Engineer: Which surface does this minibinder cover on its target, an OmpR/PhoB-type domain-containing protein from Campylobacter?

Analyst: An exposed strand edge, the loops at either end, and the helices flanking it. Every structure and binding outcome here is a computed prediction, with no assay behind it.

Engineer: The target sequence is: MRFKDLNILFVNDDDNINILLKSQKHRFKNLYISCSENFLNFYINCNTSLDMVVLDLDPFYNKNKDIDFKQILSICSHQQFIFLAKNMKTYKRILRDFAGNRSVVFFKPIKLTAIFDNILFLNKKDLKQIINLNHNVSFDVVEERLYKNDSQIFLTNLEHKLILLLIQNINKLTTFEIIDNIVYDGECPSKIAMQNLVGQLRRKLGLKIKSIRSSGYILHSFN

The starting binder is: MRNFRIIDKVSKTPSGYVLLEIIVYENADALIPIAQVSMFFPDDVTPEEIEEHRQFYLEAVDN

A model of the two together, with the target as the first chain:
């Protein structure tokens, strides 16, 4: 019912849990089940956008002793995770890679029903690290990426630097001098070039970037 | 833990887990967290264990 719109991947090596998961598949749009060894191959070949990946870290690290989690993040860059761990020693191996994300961990022993109840809770919009910039444009804080109507917006290097700087100073004046130093490394060709760059952002994103005469720019928070 | 602004809470979930939530901001004026975690513990977790995990997480964030 409430799970009917969710695509979930559950990664673990426990046969008893997998029997229980198979009995619960009907509750989800898709509930995929993978073993730890096959996780990356499954994920790369999955044609469905996954709302959540539940990853049991204990067997995962045992089966993938040489894998750096940073390599996994390069593949799974936009993915929300729920981690399962025996203890903090296991969980700490991913902490720094997920520091900017909302990290979720369940310490064993696990109640499967509790994980499902928390999938619903965690899939609320206020649980995501997303800043809404207007009605249809959002910024993913963790991945530092922009979306328009759920499609990623690709920016040039200068555009990306500028929008990040404006977001970091949201509701505050970002001066021409600061923009020159941070975005252009002190080598801005002209004020007209900066105006054109802001114009490009306005057009691509439909954002209200206010120009303050003789001073700089302000990006206002969406409300 | 330099000048972090930390918001945390311990609660019980309807499913019987003990939940520790921590949000860390770089400073009082930051709009974007630098770290956030939800830790779900079995219901037999002790307050000492919760505090131990809290401190370990905050130390990891500080490094």

How do they meet?

Analyst: The binder's third strand pairs with the target's Ser103, Val105 and Phe107 through backbone hydrogen bonds. On one side, the binder's helix covers the target's Met88, Lys92 and Leu95. On the other, its Tyr17 and Phe40 lie against the target's Phe106. Each mutant is built on and compared with the incumbent, the best design so far.

Engineer: What about alanine in place of the binder's loop residue Asp43?

Analyst: Predicted binding is essentially unchanged. Neither residue makes lasting contact with the target, so the charge seems dispensable.

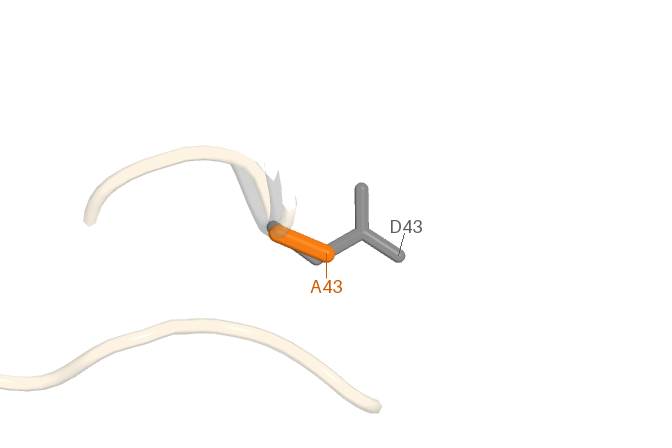
Alanine replaces Asp43 in an overlay, with the old side chain gray, the new one orange, and no target residue (blue in these close-ups) near enough to draw. Throughout, dashed lines are the polar contacts of just the one model drawn; the text goes by what most predictions agree on, which may be fewer bonds.

Engineer: And alanine for Ile34 in the third strand, with glycine for Ala60 in the helix?

Analyst: The score is about level. The pose shifts, and Ala34 gains a backbone hydrogen bond with the target's Gly100, which Ile34 only grazed. Gly60 merely brushes the target's Leu95, where alanine rested, while the binder's Ile32 reaches the target's Gln168. Gains and losses may cancel.

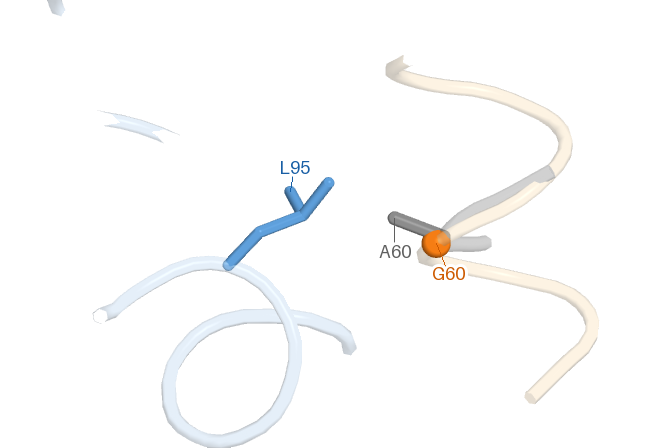
Glycine replaces Ala60 beside the target's Leu95.

Engineer: Isoleucine in place of Tyr57, in the helix?

Analyst: That mutant is far inferior by the score. Both side chains touch the target's Leu95, but the pose moves. Perhaps a shorter aliphatic group cannot seat the helix as the broad ring does.

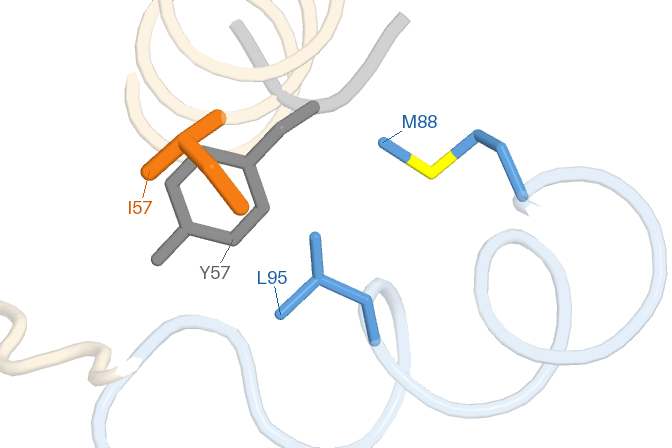
Isoleucine replaces Tyr57 near the target's Met88 and Leu95.

Engineer: Leucine in place of Tyr57, with valine for the loop's Leu31?

Analyst: Predicted binding is reduced. Leu57 still meets the target's Leu95, again in a shifted pose, and position 31 has no steady contact before or after. Losing the ring is the likelier cause, though the changes come together.

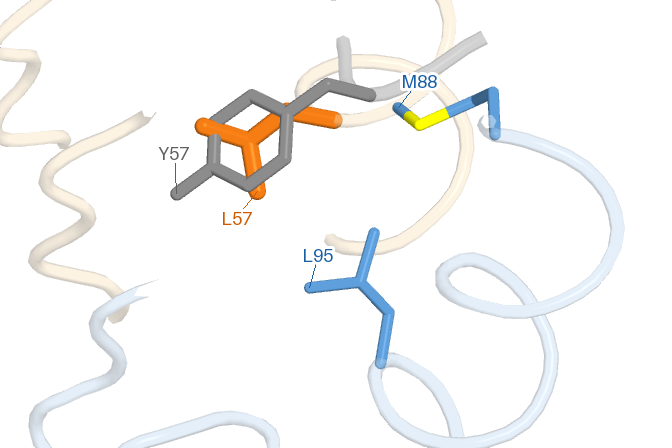
Leucine replaces Tyr57 near the target's Met88 and Leu95.

Engineer: Phenylalanine for Tyr17 in the second strand, plus threonine for Pro42 in the loop after the third?

Analyst: Predicted binding is greatly reduced, and the binder cannot be placed reliably. Phenylalanine lacks the hydroxyl with which Tyr17 can bond to the target's backbone at Pro109 and Lys111. Threonine removes the rigid ring lying against the target's Phe107 and Pro109. Either could matter.

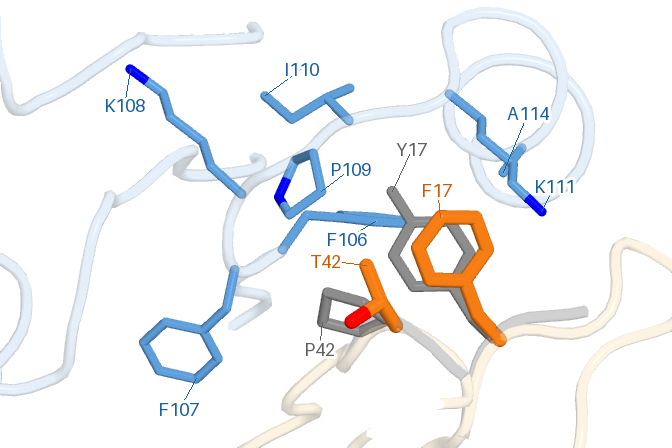
Phenylalanine for Tyr17 and threonine for Pro42 are laid onto the earlier pose, by the target's Phe106 to Lys111 and Ala114.

Engineer: Arginine in place of the third strand's Phe40, and valine in place of Tyr57?

Analyst: This one is much inferior by the score, with no dependable pose. Phe40 sits against the target's Val104, Phe106 and Asn118, a mostly nonpolar patch that plausibly disfavors a charge. But valine also removes the ring over the target's Leu95, so arginine cannot be singled out.

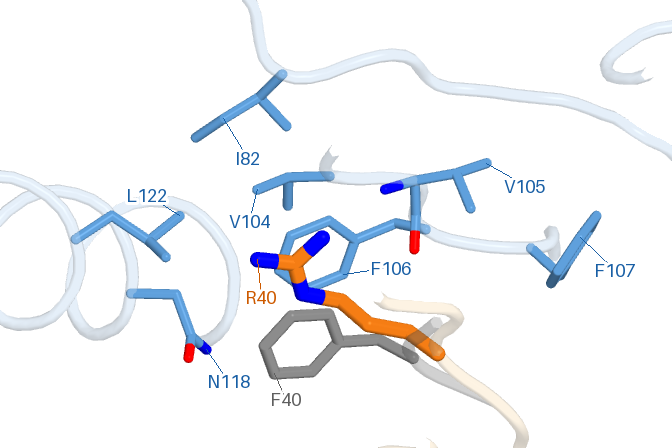
Arginine for Phe40 is laid onto the earlier pose, near the target's Val104 to Phe107 and Asn118.

Engineer: What does leucine do in place of the loop's Ser15?

Analyst: Predicted binding is sharply reduced. Serine nestles against the target's Ala114, whereas leucine meets Asp117 and the binder moves. Its Tyr17 and Pro42 lose their hold on the target's Pro109, and its Met39 leaves Val105. New contacts, including a salt bridge from the binder's Glu59 to the target's Lys92, do not compensate. Leucine is probably too bulky here.

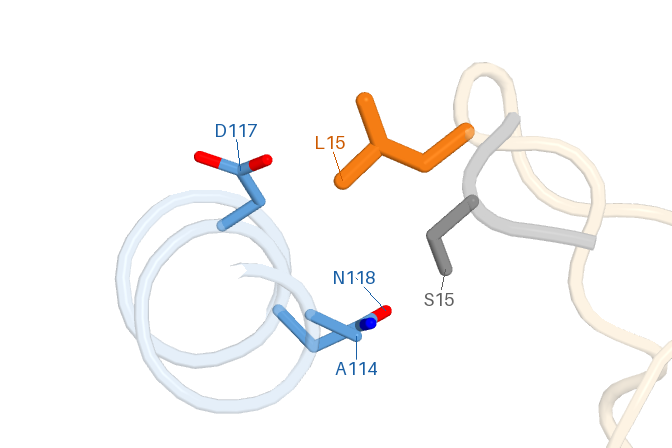
Leucine replaces Ser15 near the target's Ala114, Asp117 and Asn118.

Engineer: Asparagine in place of Phe40?

Analyst: The mutant roughly ties with the incumbent. Asn40 keeps the strand pairing and still touches the target's Phe106. It gives up Val104 and Asn118 but adds a hydrogen bond to Val105's backbone, while the binder's Ser15 gains one to the target's Lys111. Polar bonds may offset the lost ring.

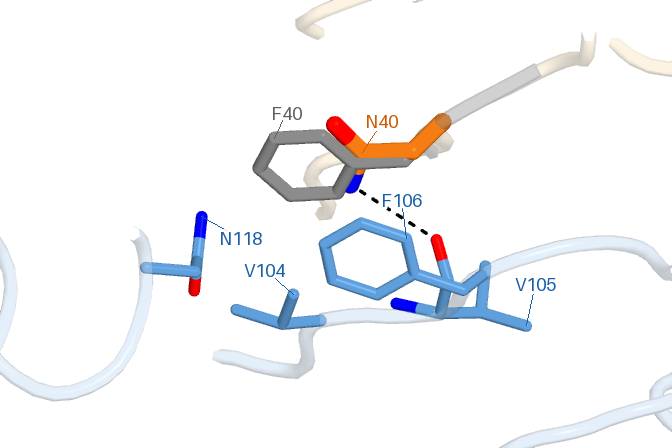
Asparagine replaces Phe40 beside the target's Val104, Val105, Phe106 and Asn118.

Engineer: And asparagine for Phe40 together with aspartate for Pro42?

Analyst: The pair is far inferior by the score, and its placement is uncertain. Since asparagine alone is tolerated, suspicion falls on aspartate, which puts a charge where proline met the target's nonpolar Phe107 and Pro109.

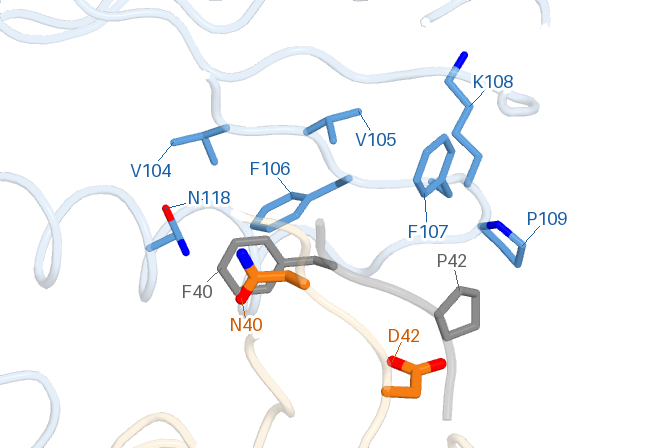
Asparagine for Phe40 and aspartate for Pro42 appear with the target's Val104 to Pro109 and Asn118.

Engineer: Leucine for Ser15, with aspartate for the third strand's Gln36?

Analyst: Predicted binding is heavily reduced, and no trustworthy pose emerges. Gln36 ordinarily lies along the target's Arg102 and pairs with Ser103. Leucine alone already costs a lot, so this says little about aspartate.

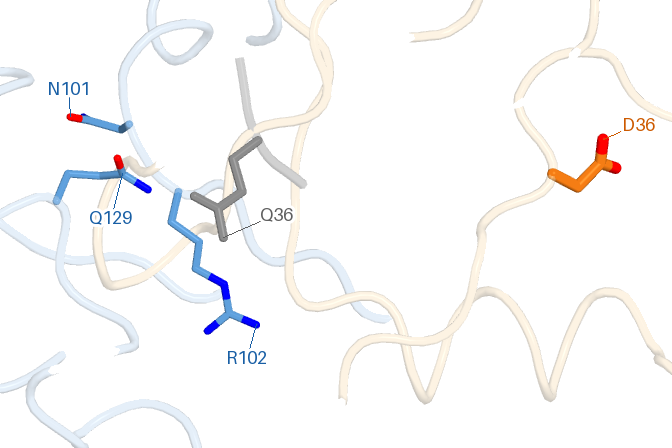
Aspartate for Gln36 is laid onto the earlier pose, near the target's Asn101, Arg102 and Gln129.

Engineer: Leucine for the loop's Ile32, and methionine for Phe40?

Analyst: That is inferior by the score. Met40 keeps the strand pairing and the target's Phe106 and Asn118, but loses Val104. Leu32 newly skims the target's Val141, the pose shifts, and the binder's Tyr17 loses its bond to Pro109. Asparagine also loses Val104 without penalty, so that loss alone is an unlikely explanation.

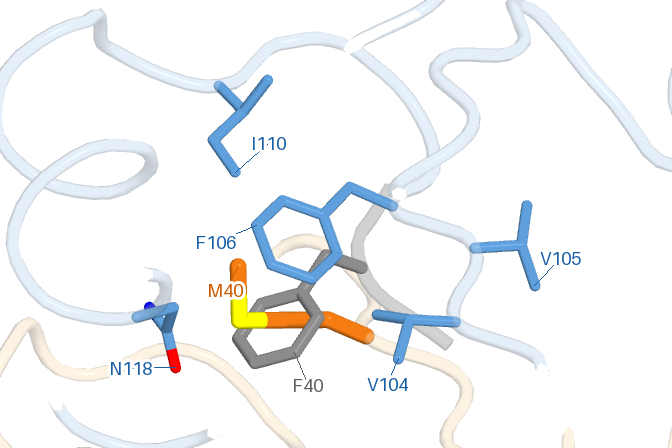
Methionine replaces Phe40 near the target's Val104 to Phe106, Ile110 and Asn118.

Engineer: Methionine in place of Pro42?

Analyst: Predicted binding is reduced by a wide margin. Methionine touches the target's Pro109 but no longer Phe107, and the binder's Tyr17 loses its bond to Pro109. Methionine is nonpolar too, so proline's compact shape and rigidity seem to be what count.

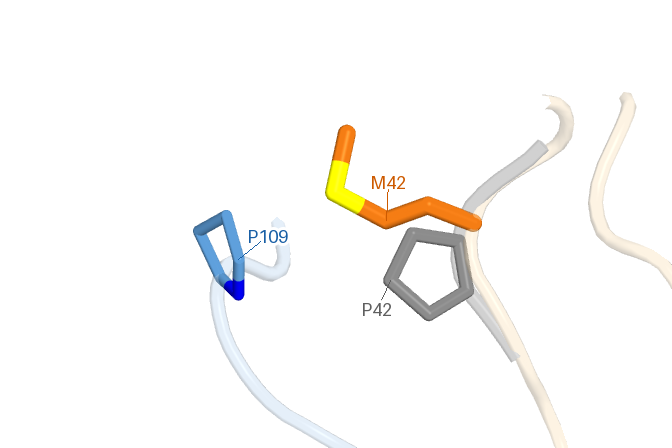
Methionine replaces Pro42 in an overlay beside the target's Pro109.

Engineer: Alanine for Tyr17, with tyrosine for the helix's Phe56?

Analyst: The score hardly moves. Ala17 loses tyrosine's contacts and only grazes the target's Asn118, while Tyr56 keeps the target's Met88 but leaves Lys92. In a shifted pose, the binder's Glu21 forms a salt bridge with the target's Lys125, and its Tyr25 bonds to Gln129. These may compensate, so Tyr17 could still matter in the original pose.

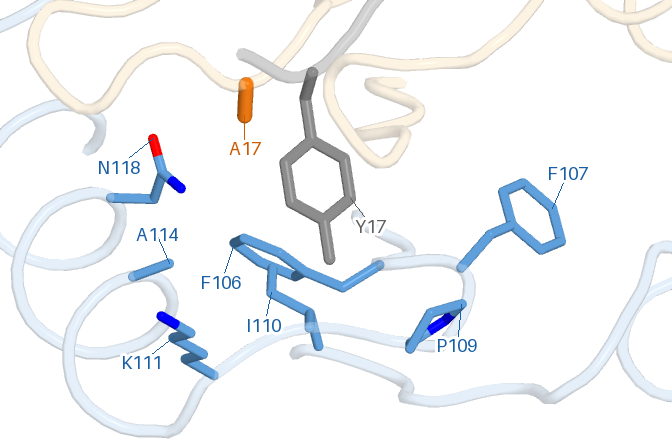
Alanine replaces Tyr17 near the target's Phe106, Pro109, Lys111, Ala114 and Asn118.

Engineer: Alanine in place of Phe56?

Analyst: Predicted binding is improved, and this mutant becomes the incumbent. Phenylalanine touches the target's Met88 and Lys92, alanine only Met88. The contacts do not explain the gain, though alanine favors helices and might relieve crowding.

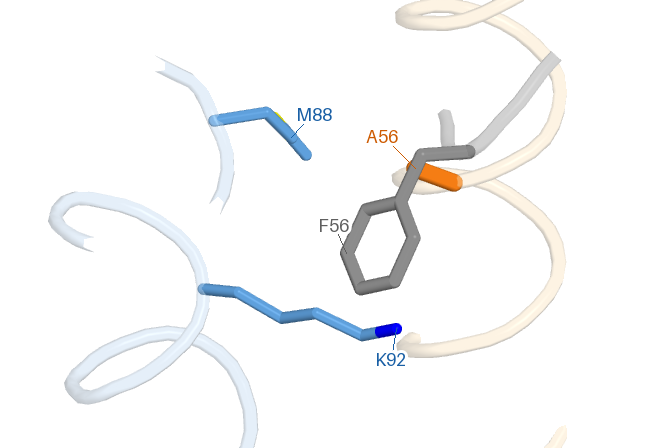
Alanine replaces Phe56 by the target's Met88 and Lys92.

Engineer: Aspartate in place of the loop's Asn27?

Analyst: Against the new incumbent, predicted binding is about the same. Neither residue engages the target steadily, so the added charge presumably finds no partner.

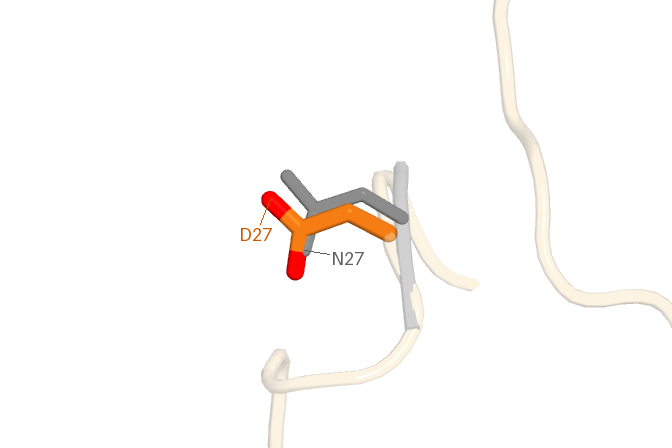
Aspartate replaces Asn27 in an overlay, with no target residue close enough to draw.

Engineer: Phenylalanine for Gln36, and alanine for Pro42?

Analyst: By the score, that is greatly inferior. Phe36 retains the target's Arg102 and the pairing with Ser103. Ala42, however, loses the target's Phe107 and scarcely reaches Pro109, and the pose shifts. That fits the other proline replacements, although phenylalanine may contribute.

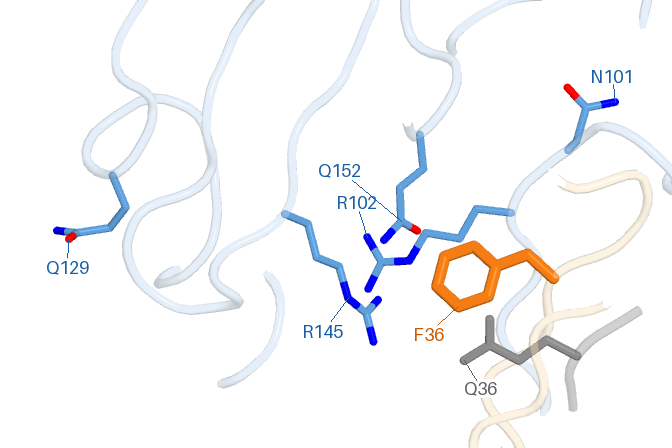
Phenylalanine replaces Gln36 near the target's Asn101, Arg102, Gln129, Arg145 and Gln152.

Engineer: Valine in place of Met39, in the third strand?

Analyst: Predicted binding is reduced. Valine keeps the target's Val105 and Phe107 but loses Met88. The pose shifts, bringing the binder's Tyr57 to the target's Ala99. Valine suits strands, but is probably too short to fill this hydrophobic space.

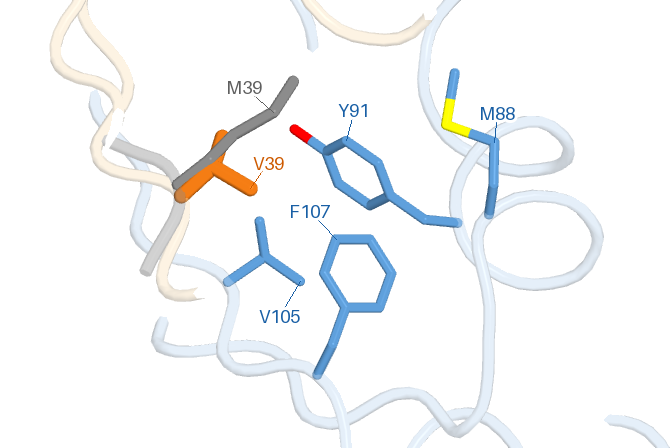
Valine replaces Met39 among the target's Met88, Tyr91, Val105 and Phe107.

Engineer: Alanine for the third strand's Ser38, with methionine for the helix's His53?

Analyst: This mutant is superior by the score and becomes the incumbent. Ala38 keeps serine's backbone pairing with the target's Ser103 and Val105. Histidine touched the target's Met88 and Phe107, whereas methionine spans Met88, Tyr91 and Lys92. As the pose adjusts, the binder's Phe41 and Glu49 reach Met88, and its Glu52 reaches Lys92. A flexible nonpolar chain plausibly suits that helix face, but neither change is tested alone.

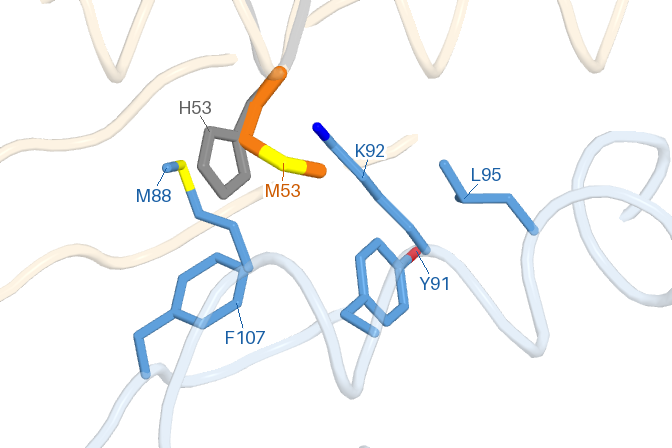
Methionine replaces His53 in an overlay with the target's Met88, Tyr91, Lys92, Leu95 and Phe107.

Engineer: Which design is best overall?

Analyst: That last mutant, carrying Ala38, Met53 and Ala56. It is far superior to the start by the score, and its interface is confidently predicted. Its sequence is: MRNFRIIDKVSKTPSGYVLLEIIVYENADALIPIAQVAMFFPDDVTPEEIEEMRQAYLEAVDN

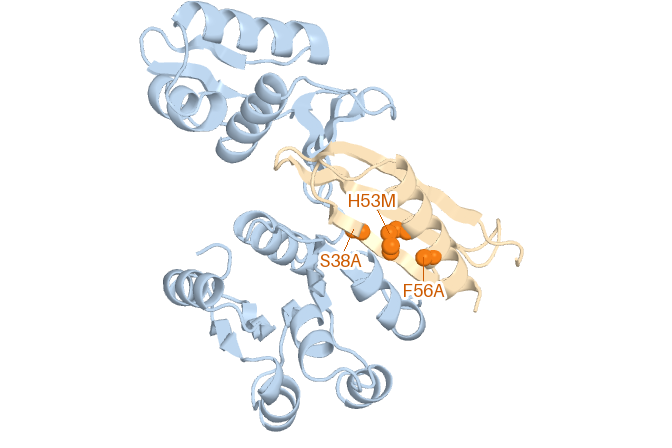
The final complex shows the target in pale blue, the binder in pale orange and the changed side chains as orange spheres.

Engineer: So what does this target want from a binder?

Analyst: The predictions favor a strand that pairs with the target's Ser103, Val105 and Phe107 through binder positions 36, 38 and 40. Around it, they favor a long nonpolar side chain at 39 and proline at 42, against the target's Phe107. Position 40 accepts phenylalanine or asparagine. Near the target's Ala114, they favor a small residue at 15, with Tyr17 bonding to the target's backbone in this pose.

On the binder's helix, they favor tyrosine at 57 over the target's Leu95, alanine at 56, and methionine at 53, at least alongside Ala38. In that arrangement, the binder's Glu52 forms a salt bridge with the target's Lys92.

The changes to avoid, by these predictions, are bulk at 15, shortening Met39, aliphatic substitutes for Tyr57, and replacing Pro42.